# Side-chain swaps in a minibinder against a DjlA N-terminal domain-containing protein

The target was a co-chaperone DjlA N-terminal domain-containing protein from Bacteroidota.

Target sequence: MYTNVVNNQDQALCHLFFHCCLEDNQFTEAEMDNLSGKLVTLGLQPKVHIKDELISYRSYKPSITSENEKAYLAWLIQLIRPVNELALYSYCVELCISDPTLDAREASFLSLLAEILDIRPDIAMIIEKLMAQRKTVELQKVF

Starting binder sequence: MLSEKDKRHLRQLLEILWALYQEDYEEYQELARMLEDEDDGDDDDSEEIWIAIIRVLAAMLVTLEIMAEVAKLLNQ

Predicted starting complex, target first:
Amino acid sequence: MYTNVVNNQDQALCHLFFHCCLEDNQFTEAEMDNLSGKLVTLGLQPKVHIKDELISYRSYKPSITSENEKAYLAWLIQLIRPVNELALYSYCVELCISDPTLDAREASFLSLLAEILDIRPDIAMIIEKLMAQRKTVELQKVF
Amino acid sequence: MLSEKDKRHLRQLLEILWALYQEDYEEYQELARMLEDEDDGDDDDSEEIWIAIIRVLAAMLVTLEIMAEVAKLLNQ
Repeated sequence: MYTNVVNNQDQALCHLFFHCCLEDNQFTEAEMDNLSGKLVTLGLQPKVHIKDELISYRSYKPSITSENEKAYLAWLIQLIRPVNELALYSYCVELCISDPTLDAREASFLSLLAEILDIRPDIAMIIEKLMAQRKTVELQKVF
Repeated sequence: MLSEKDKRHLRQLLEILWALYQEDYEEYQELARMLEDEDDGDDDDSEEIWIAIIRVLAAMLVTLEIMAEVAKLLNQ
């Protein structure tokens, strides 16, 4: 199902970020612009139509369960072929943190992702703490 | 003993830490400019800017401490 929809690097990166933002699958225009900016920073080609990809993601997302999620993420990662695994992981952690805390579902997802990227748990934890700290600083920028 | 993959990940982590430090430094500079603009006498906003500055500087210090620890691990 997802193997028929996601079959290149740009799609895989886009769909990974949709999966990180998983809770409501709804994006305001500002959230879409923010996500688009992060994707461009990571090298997403301008030709990818993010709104079309979101429709595609929604078409298969109900078929992703706790039993097949590791295989799904592995499919995305083998298409992405990250050179800097920690940078990719860091963006995913940032997207998962809507406030300075991670819930158990997000922690489980990030644990699977770190395993697939072959990142040591202590290094992954440093990144999680750094992103939570940055979110705290960001929230203080109300001025 | 660190594997070659672990060393690569620690170098990647140093790059991330450096980027975060620079972003915080830019935020500090922006807050400092805002403080100069408050020179026209609004003390309430000045206190909030100072609190934000202290929080950014604390974050930068933590980032530096972690960078030092990572560098020590790479030099073993």

All structures and effects on binding described here were inferred by computation, and none was measured.

## Charged positions on both helices

With D6E and H9D in helix 1, the binder was predicted to hold the target less avidly. Its D6 had formed a salt bridge with target R120, and its H9 had rested against target L86 and I119. The mutant could not be placed reliably, but a carboxylate beside those hydrophobic residues was a plausible liability. The starting design remained the parent sequence.

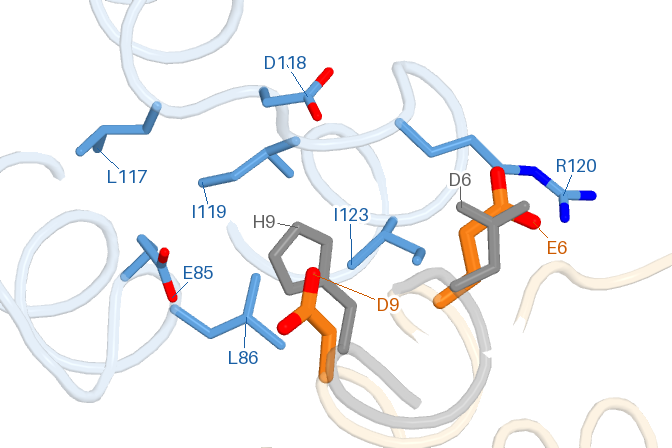
H9D and D6E near target L86, I119 and R120, with old side chains in gray, new ones in orange and target residues in blue. Throughout, dashed lines are the polar contacts of just the one model drawn; only those that persist from model to model count as bonds in the text.

The L17M and R55K mutant performed better in the model than the parent sequence, and replaced it. In helix 1, M17 lay against target L130 as the leucine had. In helix 2, K55 exchanged the arginine's contact with target Q140 for a hydrogen bond to the backbone of target E138. The binder also shifted, bringing its D6 and H9 against target I123 and drawing its L20 off target L130, so the gain could not be assigned to either swap.

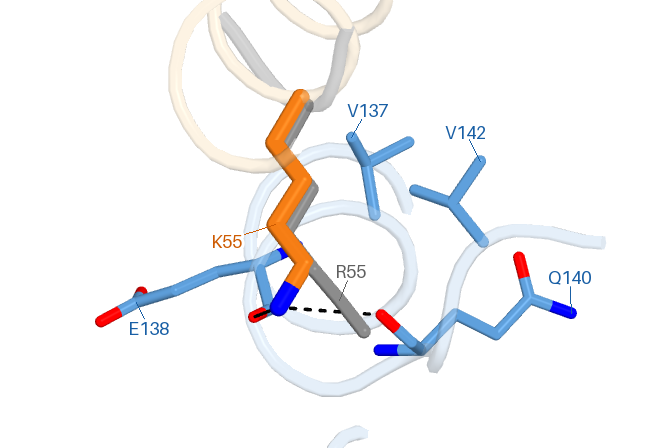
R55K beside target E138 and Q140, with the old binder laid onto the new pose.

The binder carrying D24S and T63D was a far weaker predicted hit than the parent sequence. Both positions faced target R134: S24 in helix 1 made a hydrogen bond in place of a salt bridge, while D63 in helix 2 did the reverse. The acid may have been poorly suited to its new site near hydrophobic target L130, or the original salt bridge may have been hard to replace.

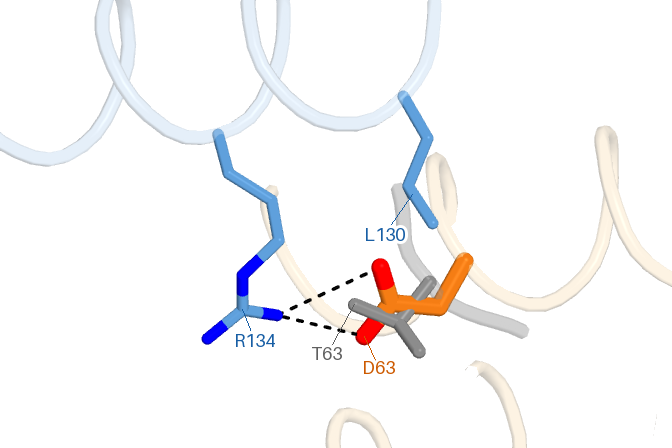
T63D with target L130 and R134.

Given K5N and K55H, the model expected greatly diminished binding. In helix 1, K5 had held target D118 through a salt bridge and a backbone hydrogen bond, whereas the shorter, neutral N5 scarcely reached it. In helix 2, H55 leaned on target Q140 without bonding to the backbone of E138. A new salt bridge between binder E27 and target K141 apparently did not make up for the lysines, and both were retained.

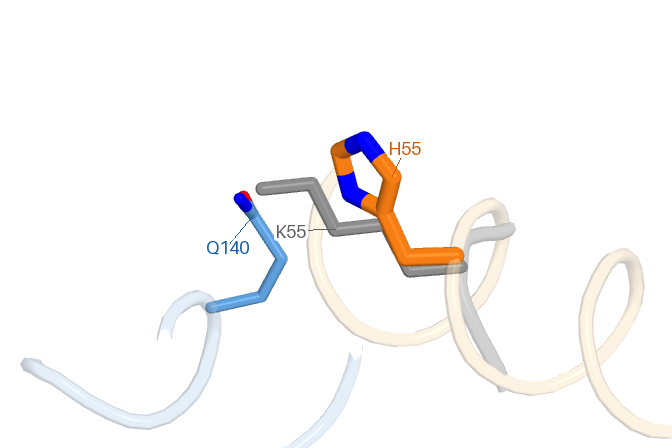
K55H beside target Q140, with the old binder superposed on the new pose.

A58E and A59K were likely beneficial for binding relative to the parent sequence, and were carried forward. In helix 2, E58 preserved the alanine's contact with target V137. A59 had only grazed the target, but K59 extended across target V137 and E138 and formed a salt bridge with the latter. The added reach and charge pairing presumably outweighed any repulsion from nearby target R134.

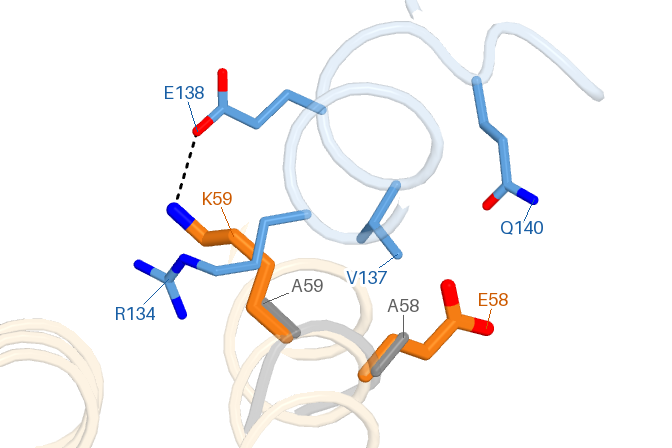
A58E and A59K among target R134, V137, E138 and Q140.

## The binding face of helix 1

With H9T and Q12Y, the modelled binder bound less avidly, and neither swap was kept. Its T9 touched target L86 and I123 but lacked the histidine's hydrogen bond to target E85 and contact with I119. Its Y12 hardly met target L86, where glutamine had fitted against both N84 and L86. The salt bridge from binder R8 to target E85 also disappeared, suggesting a looser fit along this stretch.

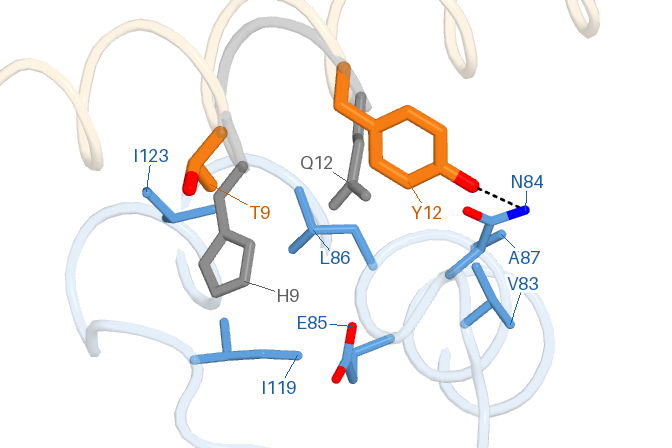
H9T and Q12Y near target N84, E85, L86, I119 and I123.

Against the target, the I16F and I51T mutant was predicted to outperform the parent sequence, and took its place. Binder I16 had contacted target L86, A87 and S90; F16 left L86 but reached Y91 and M131, as though the flat ring filled a hollow that isoleucine could not. In helix 2, T51 kept the contact with target F143 and added V142. Either swap, or both, could have supplied the gain.

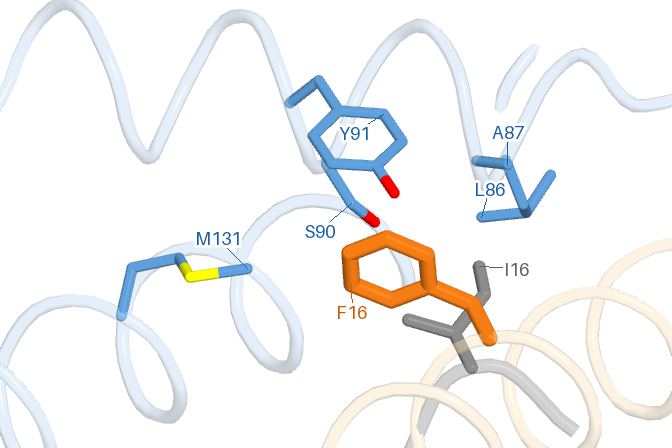
I16F among target L86, A87, S90, Y91 and M131.

The binder with L10Y and Q29A was a weaker computed hit than the parent sequence. Like the leucine, Y10 rested on target I123, and it added a hydrogen bond to target D122. However, binder K5 lost part of its hold on target D118, and binder H9 left target I119. Since binder position 29 made no lasting contact in either form, the bulky tyrosine was the likelier cause. Both swaps were dropped.

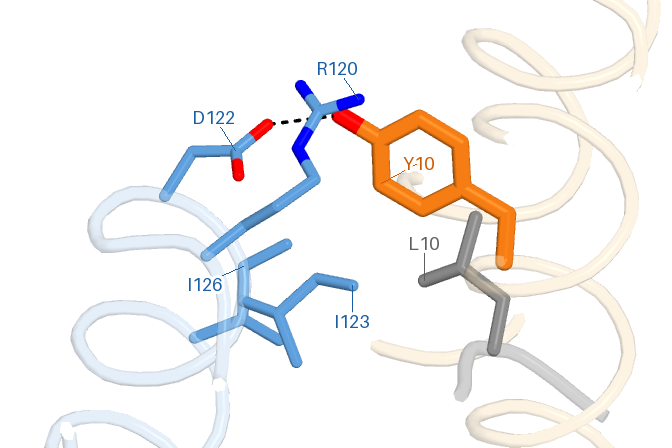
L10Y beside target D122, I123 and I126.

Given R8A together with L10Y, the model again expected diminished binding. Alanine removed the salt bridge from binder R8 to target E85. Binder Y10 once more bonded to target D122, while K5 lost its salt bridge, hydrogen bond and packing with target D118. The tyrosine's new bond seemed to come at the expense of a neighbouring anchor.

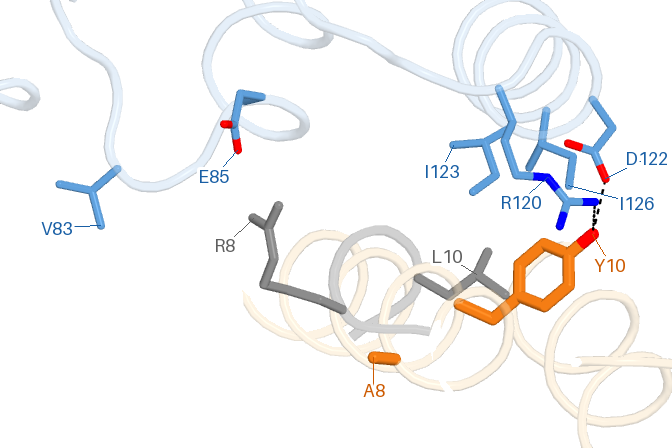
R8A and L10Y with target E85, D122 and I123.

Pairing H9D with L10Y was likely detrimental to binding, as modelled against the parent sequence. Binder D9 touched target I123 instead of L86 and I119, Y10 bonded to target D122, and K5 again released target D118. L10Y had not been tested alone, but that recurring disturbance suggested that the ring displaced the start of helix 1. The parent sequence kept H9 and L10.

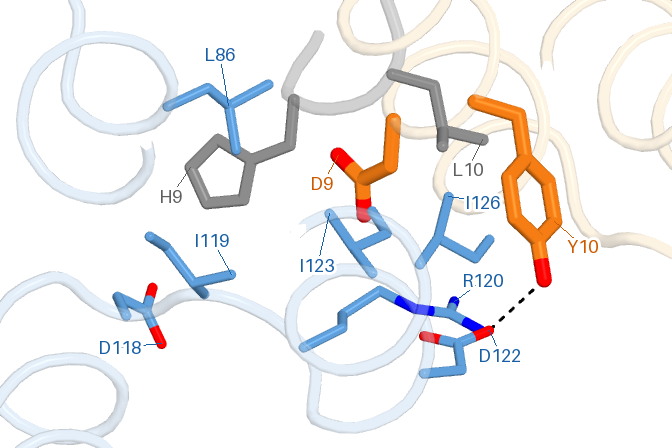
H9D and L10Y near target L86, D118, I119, D122 and I123.

With F16W and E47D, the binder was expected to bind less avidly, and the mutant was set aside. Its W16 retained target A87, S90 and M131 but traded Y91 for L130. In helix 2, the shorter D47 lost the glutamate's contact with target F143. The indole may have been too large for the site, although the shortened acid could equally have contributed.

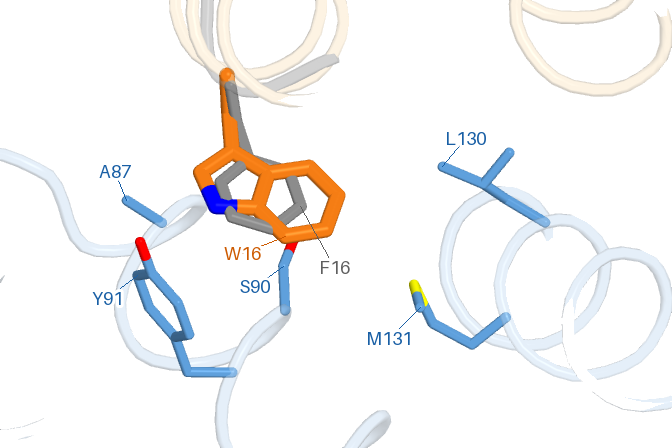
F16W among target A87, S90, Y91, L130 and M131.

## Helix 2 and the flanks of the interface

The D6S and K55F mutant performed worse in the prediction than the parent sequence. Binder S6 gave up the salt bridge to target R120 and only brushed that residue. Binder F55 lay against target V137, Q140 and K141, but could not reproduce the lysine's hydrogen bonds to the backbone of target E138 and Q140. Aromatic packing seemed a poor exchange for these polar interactions.

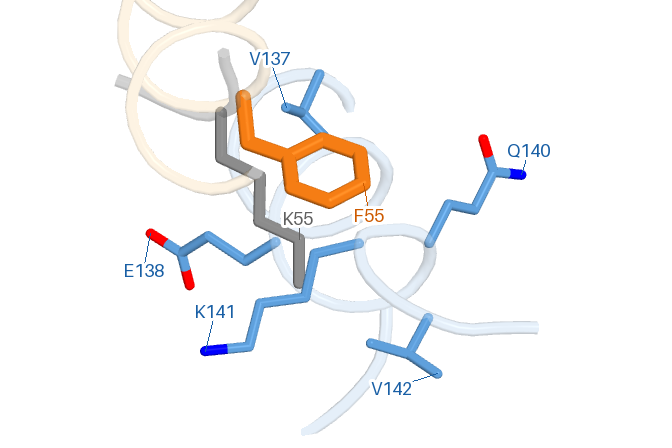
K55F beside target V137, E138, Q140, K141 and V142.

The binder with I54L and V62I was a predicted hit comparable to the parent sequence, which was retained. In helix 2, L54 no longer made the isoleucine's contacts with target V142 and F143, while I62 met target Q133 as valine had. These conservative swaps appeared to be tolerated together, despite the lost packing at the target's C-terminal tail.

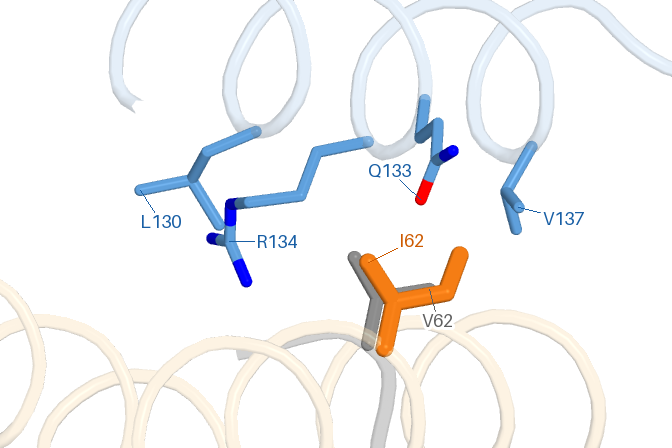
V62I near target L130, Q133, R134 and V137.

Given H9D and W50I, the model expected reduced binding, and neither was adopted. Position 50 in helix 2 only skimmed target F143 with either side chain. Binder D9 lost the histidine's close fit against target L86 and I119, and binder R8 and Q12 lost their bonds to target E85 and V83, respectively. Aspartate was the more probable cause, being ill matched to a hydrophobic patch bordered by acids.

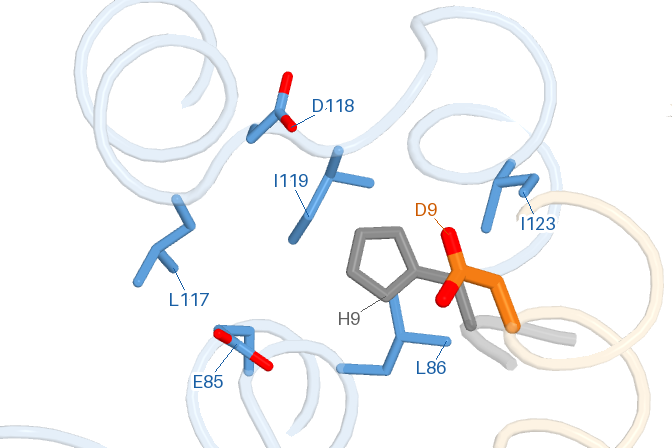
H9D with target E85, L86, I119 and I123.

M17W and K59E were predicted to be severely detrimental to binding, and were discarded. Binder M17 had rested on target L130, and K59 had paired with target E138 while lying along R134 and V137. No reliable arrangement emerged for the mutant, so its contacts could not explain the result. Crowding by tryptophan and repulsion between the new glutamate and target E138 were both plausible.

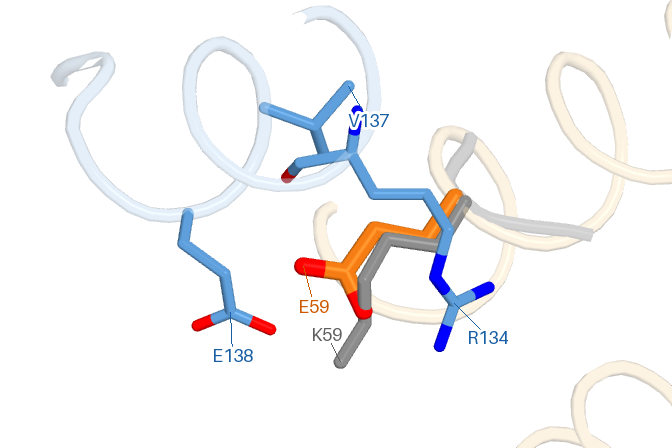
K59E near target R134, V137 and E138, with the mutant laid onto the earlier design's pose.

With L2E and R8N, the binder was expected to bind much as before, and the parent sequence stood. In the binder's N-terminal loop, E2 formed a salt bridge with target R120, which leucine had scarcely touched. In helix 1, N8 lost the salt bridge to target E85. One ion pair may have offset the other, or neither may have mattered much.

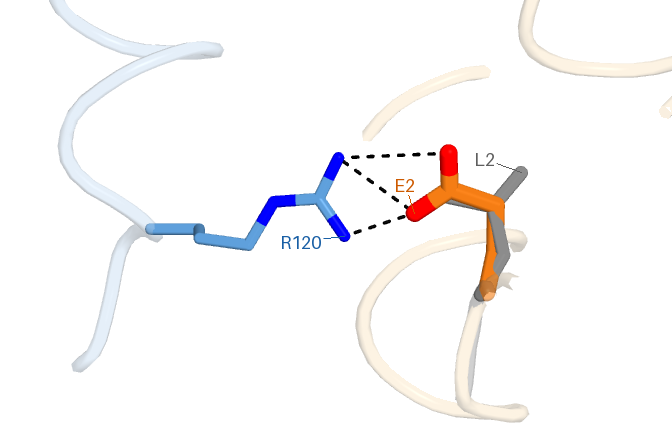
L2E beside target R120.

Against the target, the L20Y and E58Q mutant performed on par with the parent sequence in the model, and was not carried forward. In helix 1, Y20 kept the leucine's contact with target R134, reached Y91 and M131, and hydrogen-bonded to target E94. In helix 2, Q58 met target V137 and Q140 as glutamate had. The contacts did not explain why this broader footprint brought no gain.

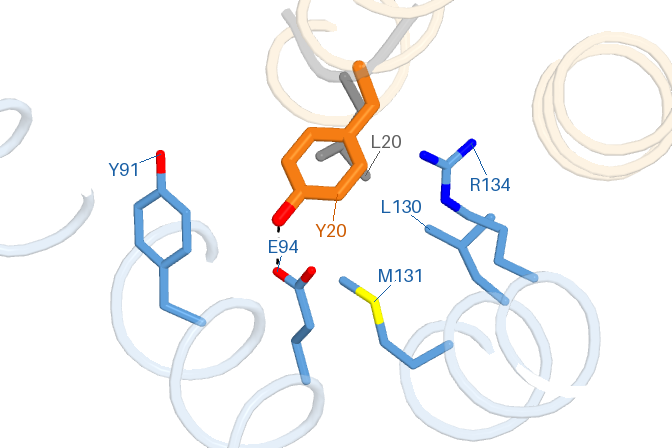
L20Y among target Y91, E94, M131 and R134.

## The interface as a whole

The best design combined L17M, R55K, A58E, A59K, I16F and I51T. It was predicted to bind far better than the starting design, through a confidently modelled interface.

Final binder sequence: MLSEKDKRHLRQLLEFMWALYQEDYEEYQELARMLEDEDDGDDDDSEEIWTAIIKVLEKMLVTLEIMAEVAKLLNQ

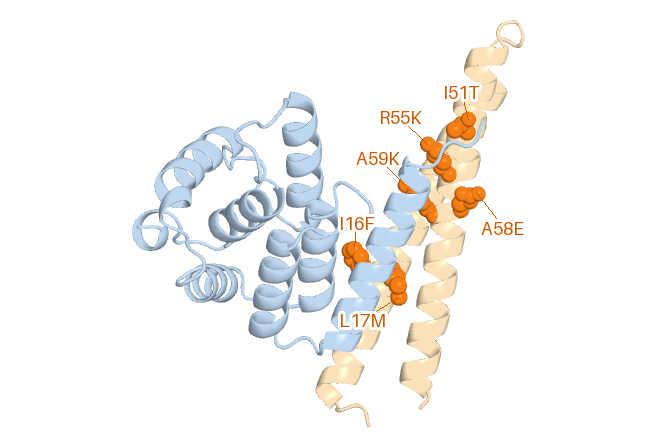
The whole final complex, with the target in pale blue, the binder in pale orange and side chains that differ from the start as orange spheres.

Because swaps came in pairs, preferences at single positions remained inferences. Along binder helix 1, the predictions favored a hydrophobic face of moderate bulk: leucines at 10 and 13 against target I123, I126 and I127, phenylalanine at 16 reaching target Y91 and M131, and methionine at 17 on target L130. Binder H9 and Q12 suited the partly polar surface around target L86. Complementary charges bordered this face, with binder K5, D6 and D24 paired to target D118, R120 and R134, respectively. The salt bridge from binder R8 was dispensable, at least alongside L2E.

Along helix 2, the predictions favored lysine at 55 to bond to the target's backbone, lysine at 59 to pair with target E138, and threonines at 51, against the target's tail, and at 63, between target L130 and R134. Binder positions 2, 20, 54, 58 and 62 appeared more permissive. The predictions argued against acids at binder positions 9, 59 and 63, rings at 10 and 55, tryptophan at 16 and 17, and removal of the charges at 5, 6 and 24.